# Antibody Fv design against Immunity protein 30

The target is Immunity protein 30 from Dysgonomonas macrotermitis, possibly a single domain of it: MTIEELINEYKQMTYVCSLIDYADMETVEQNNQAVNRMYEIIELIRNRKEKDEILEFSKLLDIEENRTDIWVAVQILEMLEVDNDTEEKALRIIKKDAETSTGMKYWLEDYSRKKDL

The starting Fv, numbered sequentially along each chain: VH: DVQLQESGPSLVKPSQTLSLTCSVTGDSFTEVIWSWIRKFPGNRLEYMGYVKASIFPYYNPSLKSRISITRDTSKNQYYLDLNSVTTEDTATYYCANYNMQYWGQGTLVTVSA VL: DIVLTQSPATLSVTPGNSVSLSCRASQSVSKRLHWYQQKSHESPRLLIKAASTLASGIPSRFSGSGSGTDFTLSINSVETEDFGMYFCQQITNENITFGGGTKLEIK

Modelled complex:
Amino acid sequence: MTIEELINEYKQMTYVCSLIDYADMETVEQNNQAVNRMYEIIELIRNRKEKDEILEFSKLLDIEENRTDIWVAVQILEMLEVDNDTEEKALRIIKKDAETSTGMKYWLEDYSRKKDL
Amino acid sequence: DVQLQESGPSLVKPSQTLSLTCSVTGDSFTEVIWSWIRKFPGNRLEYMGYVKASIFPYYNPSLKSRISITRDTSKNQYYLDLNSVTTEDTATYYCANYNMQYWGQGTLVTVSA
Amino acid sequence: DIVLTQSPATLSVTPGNSVSLSCRASQSVSKRLHWYQQKSHESPRLLIKAASTLASGIPSRFSGSGSGTDFTLSINSVETEDFGMYFCQQITNENITFGGGTKLEIK
């Protein structure tokens, strides 16, 4: 699959995640499948080790629809080696979300601790 | 086949933080939303909250200022932290997937001076 | 919060007889109600999802019915392994609550 096809599929998966009805067990299962596919896409990009593909994927940090920017910010920092500009942009998105999200605040604290060690 | 195991202290003093770990083995890649539930003496169940992936928590409003549910991104482990406990937090604590099809065995935590 | 009231609190039954357990919600939950069984020293087990759908591996002697505020769990021909606690649970928006339980015990 081309990097463009992977990016389009990733955006489709964040859309599927946005459709979750937490009271409907079937949509929860569909969300599980979508999130697992997003992790698979990141793993494929990581294993190909193409710097230009990582930069192209990281442009999704600009897409706020379906919380795509937040998903991408966390996943690229967890799973990809990105340049300093990309890391800084991802952390800005995460820090903003952490202002109202306790879980994101803890994620950010844990990320900072692991990076120093 | 998914298996869940709670671990942590069985005795916690009032005003301390209760910290528990849920370890997930088996087919861990199929579930992304993990919950904590507790059962009080007298068989009352309370849903405490969940974390989705590693970053999207939900907390029961009755616990919102005291609870944190997190994931270690490098492990198949999920954590519960409950701050400022009192004897009313004495309960059996369970981890489960969001649809509650897979449950841990439960761990009794007693809050006592 | 949506309150789920289960009745009776305790139900004594001779094996082979049939029983019905009631769960009443303080406001409509549509069909978004689930039933769990918990035997002594065991974890809860999902029995019925979405009011009437049997969970995987659950014997057909269990059935669920209802919608809105009134829900029933029925056990046709109770077996000795069925004794224990039964809980209903609802999810409406982000409000997740359990009923107080019905204890099914041998008569």
């Amino acid at each position: 699959m081309t990097i463009e096809e992977l990016i389009n599929e990733y955006k489709q998966m964040t859309y599927v995640c946005s459709l979750i009805d937490y009271a409907d067990m079937e949509t929860v299962e569909q969300n599980n499948q979508a999130v697992n596919r997003m992790y698979e896409i990141i793993e494929l990009i990581r294993n190909r080790k193409e710097k230009d593909e990582i930069l192209e994927f990281s442009k999704l940090l600009d897409i706020e629809e379906n919380r795509t920017d937040i998903w991408v910010a966390v996943q690229i920092l967890e799973m990809l080696e990105v340049d300093n500009d990309t890391e800084e942009k991802a952390l800005r998105i995460i820090k903003k979300d952490a202002e109202t999200s306790t879980g994101m605040k803890y994620w950010l604290e844990d990320y900072s601790r692991k990076k120093d060690l | 086949d998914v298996q869940l195991q709670e671990s942590g202290p069985s005795l916690v003093k009032p005003s301390q933080t209760l910290s528990l770990t849920c370890s997930v083995t088996g087919d861990s890649f199929t579930e992304v939303i993990w919950s904590w539930i507790r059962k009080f003496p007298g068989n009352r169940l309370e849903y405490m909250g969940y974390v989705k992936a590693s970053i999207f928590p939900y907390y029961n409003p009755s616990l919102k200022s005291r609870i944190s549910i997190t994931r270690d991104t490098s492990k198949n482990q999920y954590y519960l932290d409950l701050n400022s406990v009192t004897t009313e937090d004495t309960a059996t604590y369970y981890c489960a997937n969001y649809n509650m099809q897979y449950w841990g065995q439960g761990t009794l935590v007693t809050v006592s001076a | 919060d949506i309150v789920l009231t289960q009745s009776p609190a305790t139900l004594s039954v001779t094996p082979g007889n049939s029983v019905s357990l009631s769960c009443r919600a303080s406001q409509s939950v549509s069909k978004r109600l689930h039933w769990y069984q918990q035997k002594s020293h065991e974890s809860p087990r999902l029995l019925i999802k979405a009011a009437s759908t049997l969970a995987s591996g659950i014997p057909s002697r269990f059935s669920g019915s209802g919608s809105g505020t009134d829900f029933t769990l029925s056990i046709n021909s109770v077996e000795t392994e069925d004794f224990g606690m039964y809980f209903c649970q609802q999810i409406t928006n982000e409000n997740i609550t359990f009923g107080g339980g019905t204890k099914l015990e041998i008569k």

All structures and outcomes here are computed predictions, and no binding was measured.

## Round 1

The heavy chain (H:) received leucine in place of H:Ile33, aspartate in place of H:Phe56 and leucine in place of H:Asn99, and the light chain (L:) isoleucine in place of L:Lys49. On the target, whose residues carry no prefix, H:Ile33 had grazed Tyr22, H:Phe56 had covered Arg67, Ile70 and Trp71, and the other two had touched Met25.

Predicted affinity fell sharply, so the starting Fv remained the working design. H:Asp56 formed a salt bridge with Arg67 but left Ile70 and Trp71, probably a poor trade for hydrophobic packing.

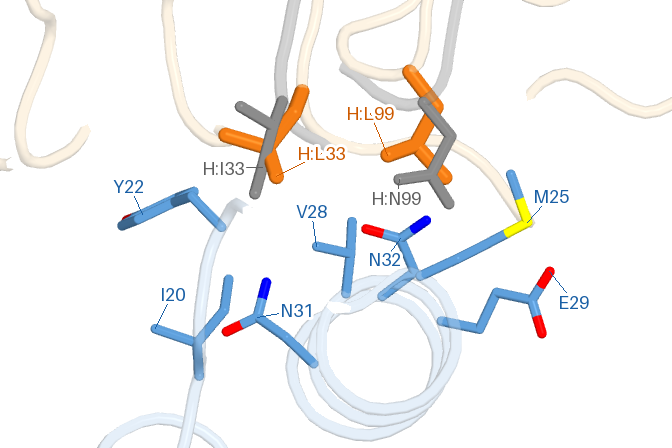
H:Leu33 and H:Leu99 near Tyr22, Met25 and Val28, with old side chains gray, new ones orange and target residues blue. Throughout, dashed lines are the polar contacts of just the one model drawn; the text goes by what most predictions agree on, which may be fewer bonds.

## Round 2

Glycine replaced both H:Thr30, whose backbone hydrogen-bonded to Asn32, and H:Ile33, while arginine replaced H:Tyr50, which lay against Tyr22.

The combination was computed to be highly unfavorable and was dropped. No reliable binding orientation emerged. The glycines may have loosened CDR-H1, or arginine may have suited Tyr22 poorly.

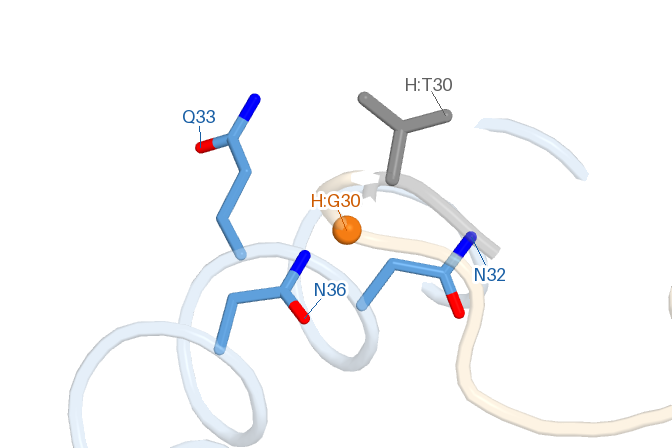
Glycine in place of H:Thr30 near Asn32 and Asn36, overlaid on the earlier pose.

## Round 3

This round put phenylalanine in place of H:Thr30, glycine in place of H:Val32, isoleucine in place of H:Phe56 and phenylalanine in place of H:Tyr59. The old residues had met Asn32, Val35, the Trp71 patch and Thr102.

The variant was expected to be a much weaker binder and was set aside. Its placement on the target was uncertain, though trimming positions 32 and 56 plausibly removed useful packing.

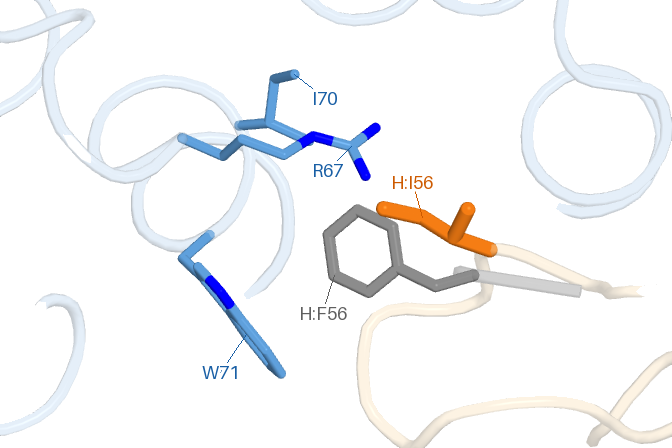
Isoleucine in place of H:Phe56 near Arg67, Ile70 and Trp71, overlaid on the earlier pose.

## Round 4

Asparagine replaced H:Lys52, which hydrogen-bonded to Tyr22 and Asn31 and touched Trp71. Leucine replaced H:Asn99, a partner of the Met25 backbone. In CDR-L3, methionine replaced L:Ile91, against Ala23, and serine replaced L:Thr92, which had no steady contact.

Predicted affinity rose, and this became the working design. H:Asn52 kept the hydrogen bonds without a charge, H:Leu99 gave Met25 and Val28 a nonpolar neighbor, and framework H:Thr73 bonded to Glu78. Any of these may have helped.

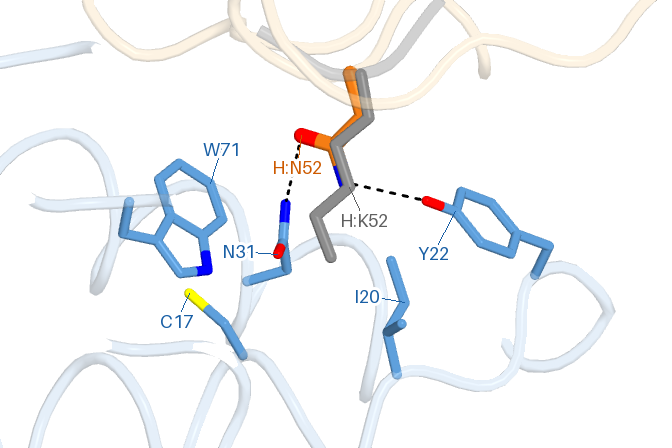
Asparagine in place of H:Lys52 near Tyr22, Asn31 and Trp71.

## Round 5

Valine replaced both H:Phe56, on the Trp71 patch, and H:Tyr98, which bonded to the Tyr22 backbone and reached Val28. Phenylalanine replaced L:His34, beside Met25.

The predicted effect was strongly negative, and nothing was kept. H:Val56 met only Gly103, H:Val98 lost the hydrogen bond and Val28, and L:Phe34 lay against Ala23. Valine was probably too short at both heavy-chain sites.

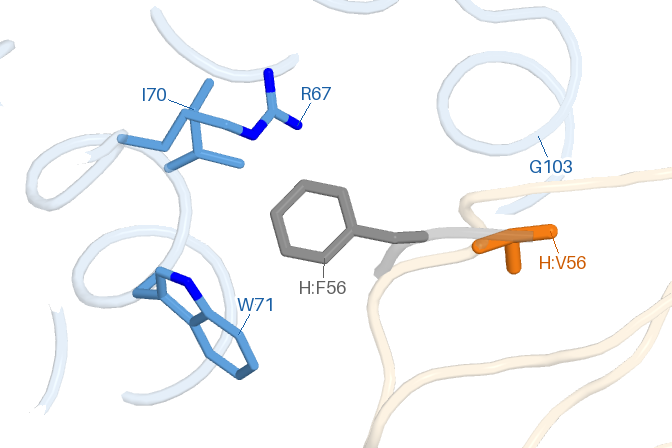
Valine in place of H:Phe56 near Arg67, Trp71 and Gly103.

## Round 6

The substitutions were isoleucine in place of H:Phe29, whose backbone bonded to Asn36, and tyrosine in place of H:Phe56, which rested on Trp71. L:Met91 and L:Ser92, both skimming Ala23, reverted to isoleucine and threonine.

Together they were predicted to weaken binding greatly and were discarded. H:Tyr56 bonded to Arg67 but left Ile70 and Trp71, while the Asn36 bond and the one between H:Ser54 and Glu78 disappeared. Even an added hydroxyl may pull this ring off its hydrophobic seat.

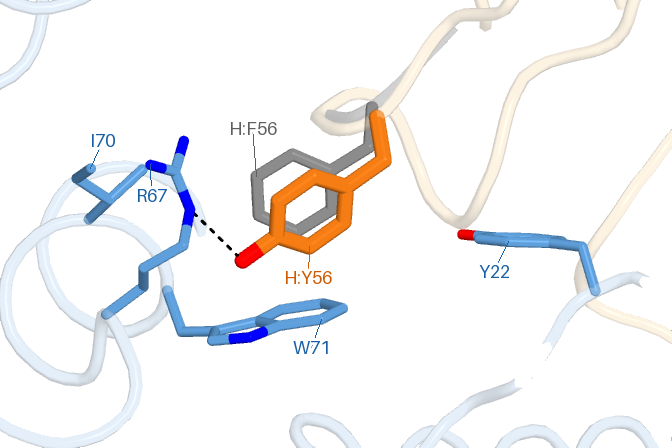
Tyrosine in place of H:Phe56 near Arg67, Ile70 and Trp71.

## Round 7

Tyrosine replaced H:Ser54, the partner of Glu78, and threonine replaced H:Pro57, against Gly103. Arginine replaced H:Tyr98, on Tyr22 and Val28, and asparagine replaced L:Ser92, near Ala23.

Predicted affinity fell steeply, leaving the working design unchanged. H:Arg98 preserved the old contacts, and H:Tyr54 added Tyr39, Val74 and Trp107. However, H:Asn52 lost Asn31 and H:Phe56 lost Ile70, suggesting that the bulky tyrosine displaced CDR-H2.

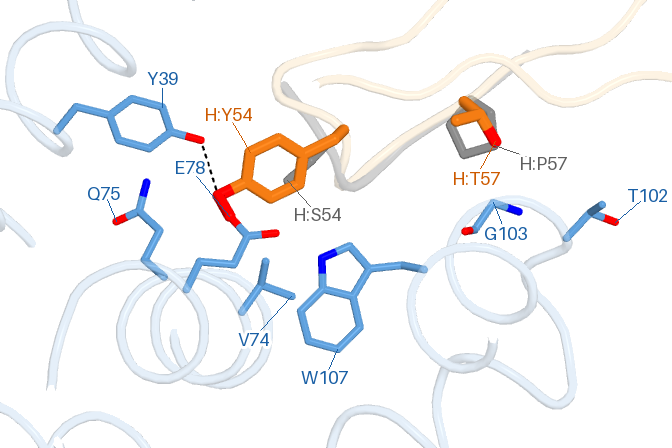
H:Tyr54 and H:Thr57 near Tyr39, Glu78, Gly103 and Trp107.

## Round 8

This variant carried arginine in place of H:Phe29, beside Asn36, lysine in place of H:Asn52, between Tyr22 and Asn31, and tyrosine in place of L:Arg32, which bonded to the Ala23 backbone.

It was expected to be a weaker binder and was not retained. H:Arg29 kept the backbone bond to Asn36, but H:Lys52 missed Asn31 and L:Tyr32 merely leaned on Ala23. Those lost hydrogen bonds could account for the decline.

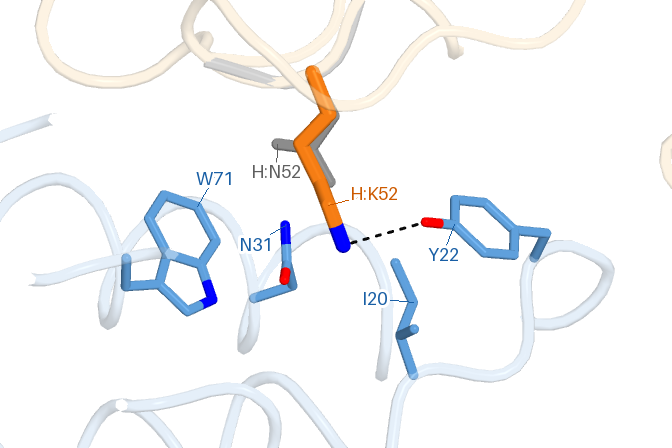
Lysine in place of H:Asn52 near Tyr22 and Asn31.

## Round 9

Methionine replaced H:Phe29, with its backbone bond to Asn36, and arginine replaced H:Tyr98, which engaged Tyr22 and Val28.

The pair was computed to be favorable and entered the working design. H:Met29 hardly reached Asn36, while H:Arg98 held the contacts of the tyrosine, presumably because it too combines length with a hydrogen-bond donor. H:Val32 gained a backbone bond to Asn32 and H:Leu99 reached Glu29, hinting at better seating. Arginine alone was therefore unlikely to explain round 7.

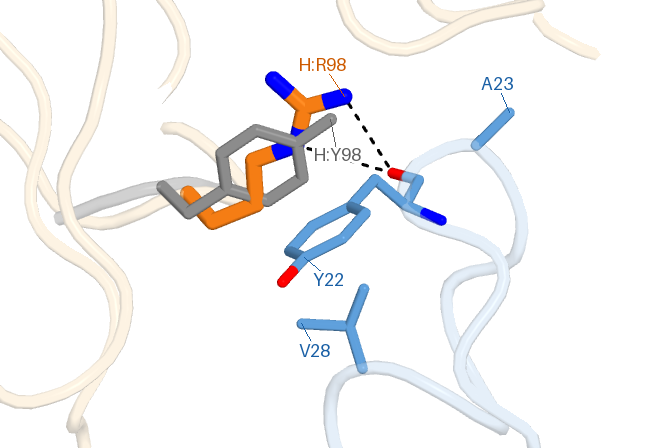
Arginine in place of H:Tyr98 near Tyr22, Ala23 and Val28.

## Round 10

CDR-H2 received glutamine in place of H:Tyr50, tyrosine in place of H:Asn52 and tryptophan in place of H:Tyr59. The first two had contacted Tyr22, and the last had brushed Thr102 and Tyr106.

The predicted effect was negative and large, so all were dropped. H:Trp59 sat more firmly on its neighbors, but H:Gln50 scarcely met Tyr22 and H:Tyr52 abandoned it for Trp71. Losing the grip on Tyr22, along with links to Glu78 and Lys114, probably outweighed the new packing.

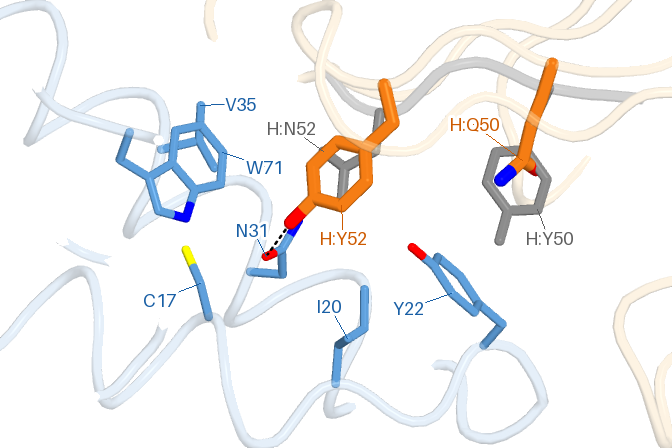
H:Tyr52 and H:Gln50 near Tyr22, Asn31 and Trp71.

## Round 11

Serine replaced H:Pro57, against Gly103, and glycine replaced H:Arg98, against Tyr22 and Val28.

These substitutions were predicted to weaken binding severely and went no further. H:Ser57 only grazed Gly103, H:Gly98 made no lasting contact, and CDR-H1 lost hydrogen bonds to Asn32. Emptying position 98 seemed the likelier cause.

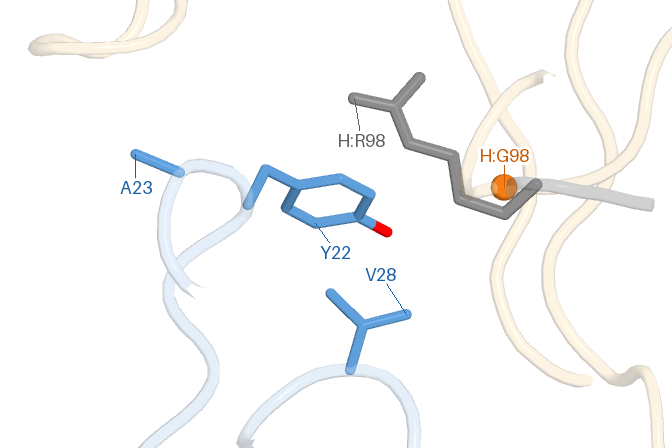
Glycine in place of H:Arg98 near Tyr22 and Val28.

## Round 12

Two residues lying against Tyr22 changed, with proline in place of H:Ile33 and arginine in place of H:Tyr50.

The result was computed to be very unfavorable, and the working design stood. As in round 2, which altered both positions, the complex could not be placed with confidence. Disrupting the nonpolar surroundings of Tyr22 was a plausible reason.

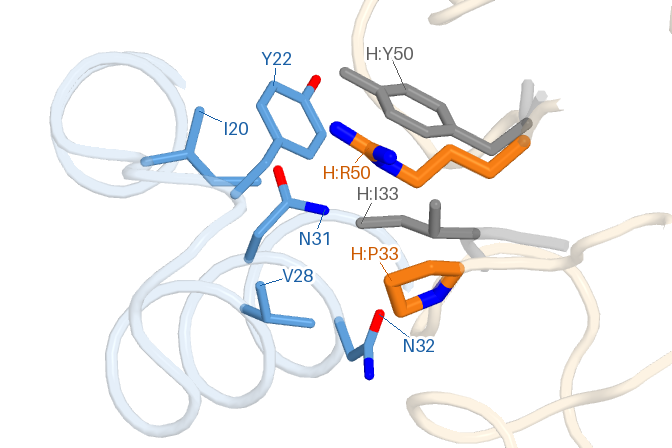
H:Pro33 and H:Arg50 near Tyr22 and Asn31, overlaid on the earlier pose.

## Round 13

Histidine replaced H:Arg98, on Tyr22 and Val28, and lysine replaced L:Glu94, which also touched Tyr22.

Predicted affinity fell, and neither was adopted. H:His98 reproduced the contacts of arginine, but L:Lys94 lost touch with the target. That loss may have mattered, as may the vanished backbone bond from H:Val32 to Asn32.

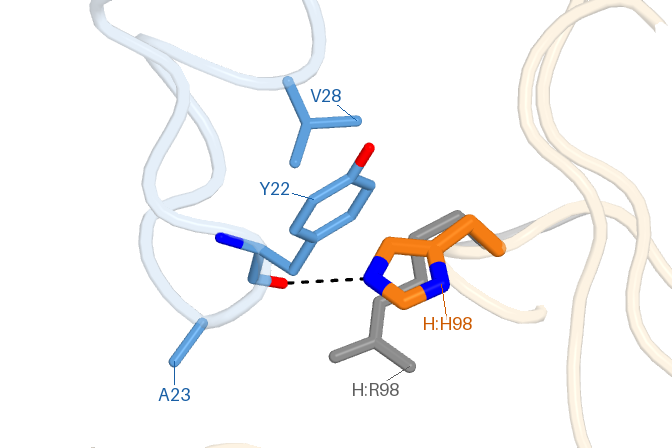
Histidine in place of H:Arg98 near Tyr22 and Val28.

## Round 14

This round tried arginine in place of H:Tyr50, beside Tyr22, and isoleucine in place of H:Leu99, which spanned Met25, Val28 and Glu29.

A far weaker binder was expected, and the variant was dropped. H:Arg50 hydrogen-bonded to Tyr22, while H:Ile99 lost Glu29 and framework H:Arg71 lost Tyr39. These modest changes did not explain so large a decline, though arginine at position 50 had also accompanied the setbacks in rounds 2 and 12.

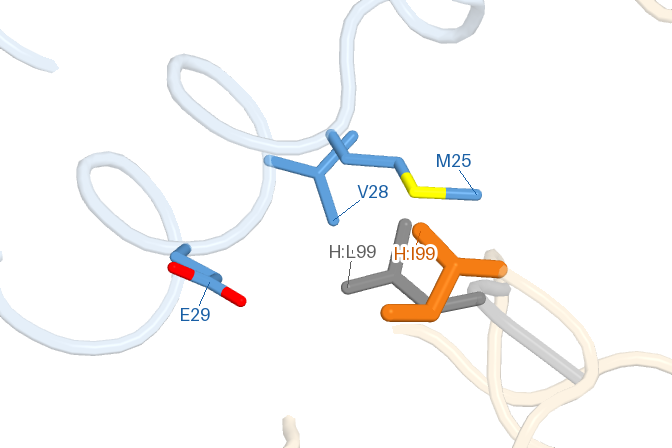
Isoleucine in place of H:Leu99 near Met25, Val28 and Glu29.

## Round 15

Arginine replaced H:Thr30, whose backbone now bonded to Asn36. Phenylalanine replaced both H:Glu31, a hydrogen-bond partner of Asn32, and H:Leu99, on Met25, Val28 and Glu29.

The predicted effect was negative, so the working design was kept. The backbone of H:Arg30 switched to Asn32, H:Phe31 lost its side-chain bond, and H:Phe99 spread toward Ala23 and Asp24. The extra packing apparently did not repay the lost polar contacts.

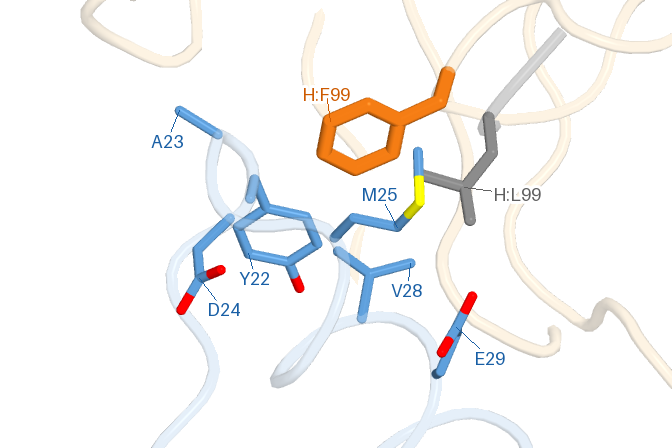
Phenylalanine in place of H:Leu99 near Ala23, Asp24, Met25 and Val28.

## Round 16

Tyrosine replaced H:Ser54, bonded to Glu78, and lysine replaced L:Arg32, resting on Ala23.

The pair was predicted to weaken binding markedly and was discarded. H:Tyr54 again reached Tyr39, Val74, Glu78 and Trp107, but H:Thr73 lost Tyr39 and Glu78, and L:Lys32 only skimmed Ala23. As in round 7, the ring may have crowded out existing contacts.

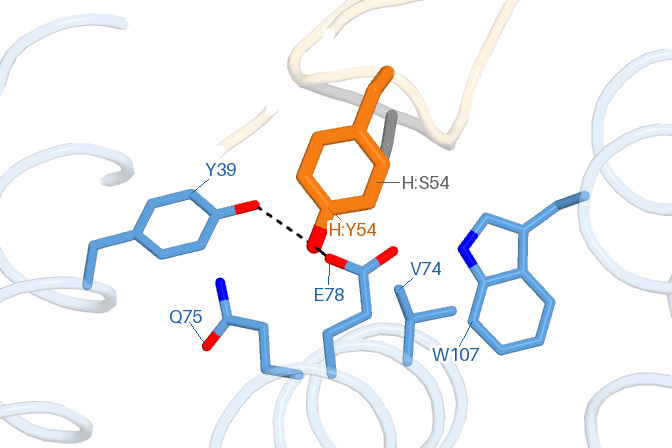
Tyrosine in place of H:Ser54 near Tyr39, Val74, Glu78 and Trp107.

## Round 17

The substitutions were lysine in place of H:Asn52, which bridged Tyr22 and Asn31, and serine in place of L:Asn93, at the fringe of Ala23.

Predicted affinity fell a long way, and neither was carried forward. H:Lys52 again missed Asn31, and H:Thr73 lost its bond to Glu78. Since L:Ser93 stayed peripheral, the longer, charged lysine was the more probable cause.

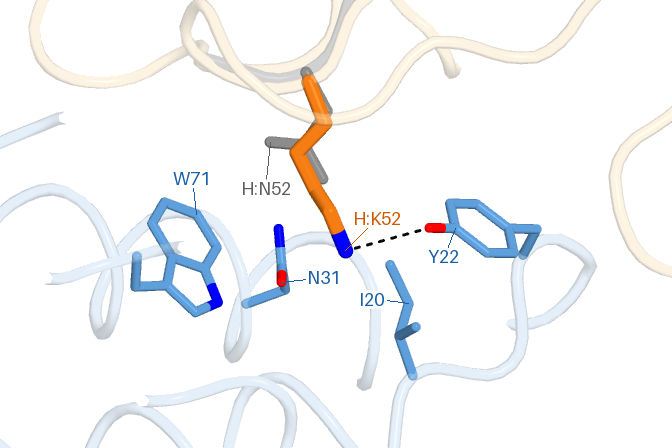
Lysine in place of H:Asn52 near Ile20, Tyr22, Asn31 and Trp71.

## Round 18

Alanine replaced H:Met29, which grazed Asn36, arginine replaced H:Thr30, whose backbone bonded to Asn36, and threonine replaced H:Pro57, against Gly103.

The set was predicted to strengthen binding and became the working design. H:Ala29 made no steady contact, H:Arg30 and H:Thr57 kept the old ones, and H:Tyr59 settled against Thr102. The contacts changed too little to explain the gain.

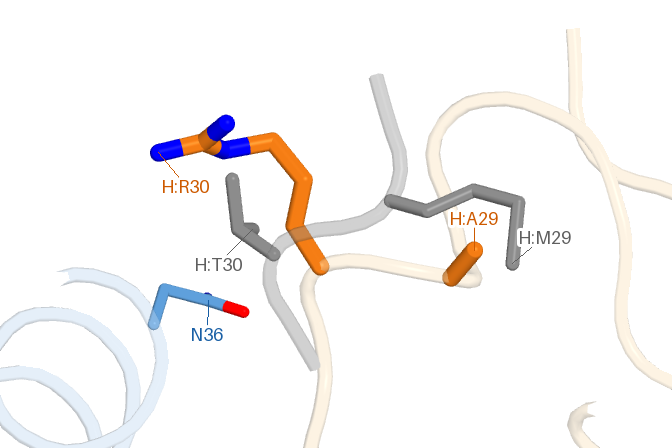
H:Arg30 and H:Ala29 near Asn36.

## The resulting design

The best design combined the substitutions from rounds 4, 9 and 18: VH: DVQLQESGPSLVKPSQTLSLTCSVTGDSAREVIWSWIRKFPGNRLEYMGYVNASIFTYYNPSLKSRISITRDTSKNQYYLDLNSVTTEDTATYYCANRLMQYWGQGTLVTVSA VL: DIVLTQSPATLSVTPGNSVSLSCRASQSVSKRLHWYQQKSHESPRLLIKAASTLASGIPSRFSGSGSGTDFTLSINSVETEDFGMYFCQQMSNENITFGGGTKLEIK

It carried H:Ala29, H:Arg30, H:Asn52, H:Thr57, H:Arg98, H:Leu99, L:Met91 and L:Ser92. With a confidently modelled interface, it was expected to be a much stronger binder than the starting Fv.

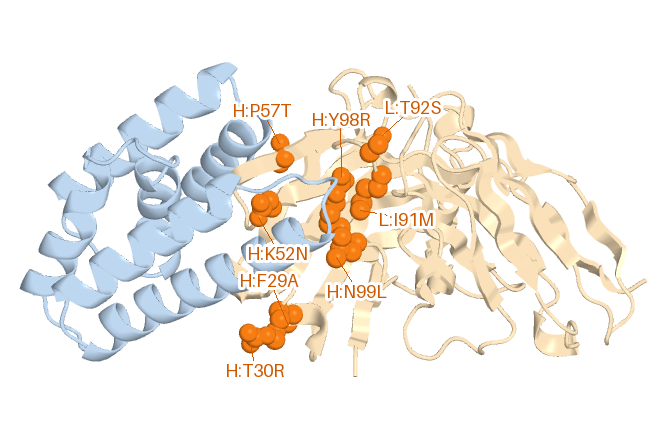
The whole complex, with the target pale blue, the binder pale orange and side chains that differ from the start as orange spheres.

## What the predictions favor

No substitution was tested alone, so these preferences are inferences. The predictions favored enclosing the target's Tyr22 with nonpolar H:Ile33, aromatic H:Tyr50 and a compact, neutral H:Asn52 that also bonded to Asn31, with L:Glu94 alongside. Position H:98 suited a long donor, such as arginine, that reached both the Tyr22 backbone and Val28. Leucine at H:99 fitted Met25 and Val28.

Around Trp71, the models favored H:Phe56 and hydrophobic H:Ile55, with small, polar H:Ser54 leaving room for H:Thr73 at Glu78 and Tyr39. CDR-H1 held Asn32 and Asn36 through H:Glu31 and its backbone, while H:29 tolerated a small side chain.

The changes to avoid, on these predictions, were replacing H:Phe56 or H:Ile33, arginine at H:50, lysine or tyrosine at H:52, tyrosine at H:54, and glycine or valine at H:98. New contacts seldom helped when they displaced established ones.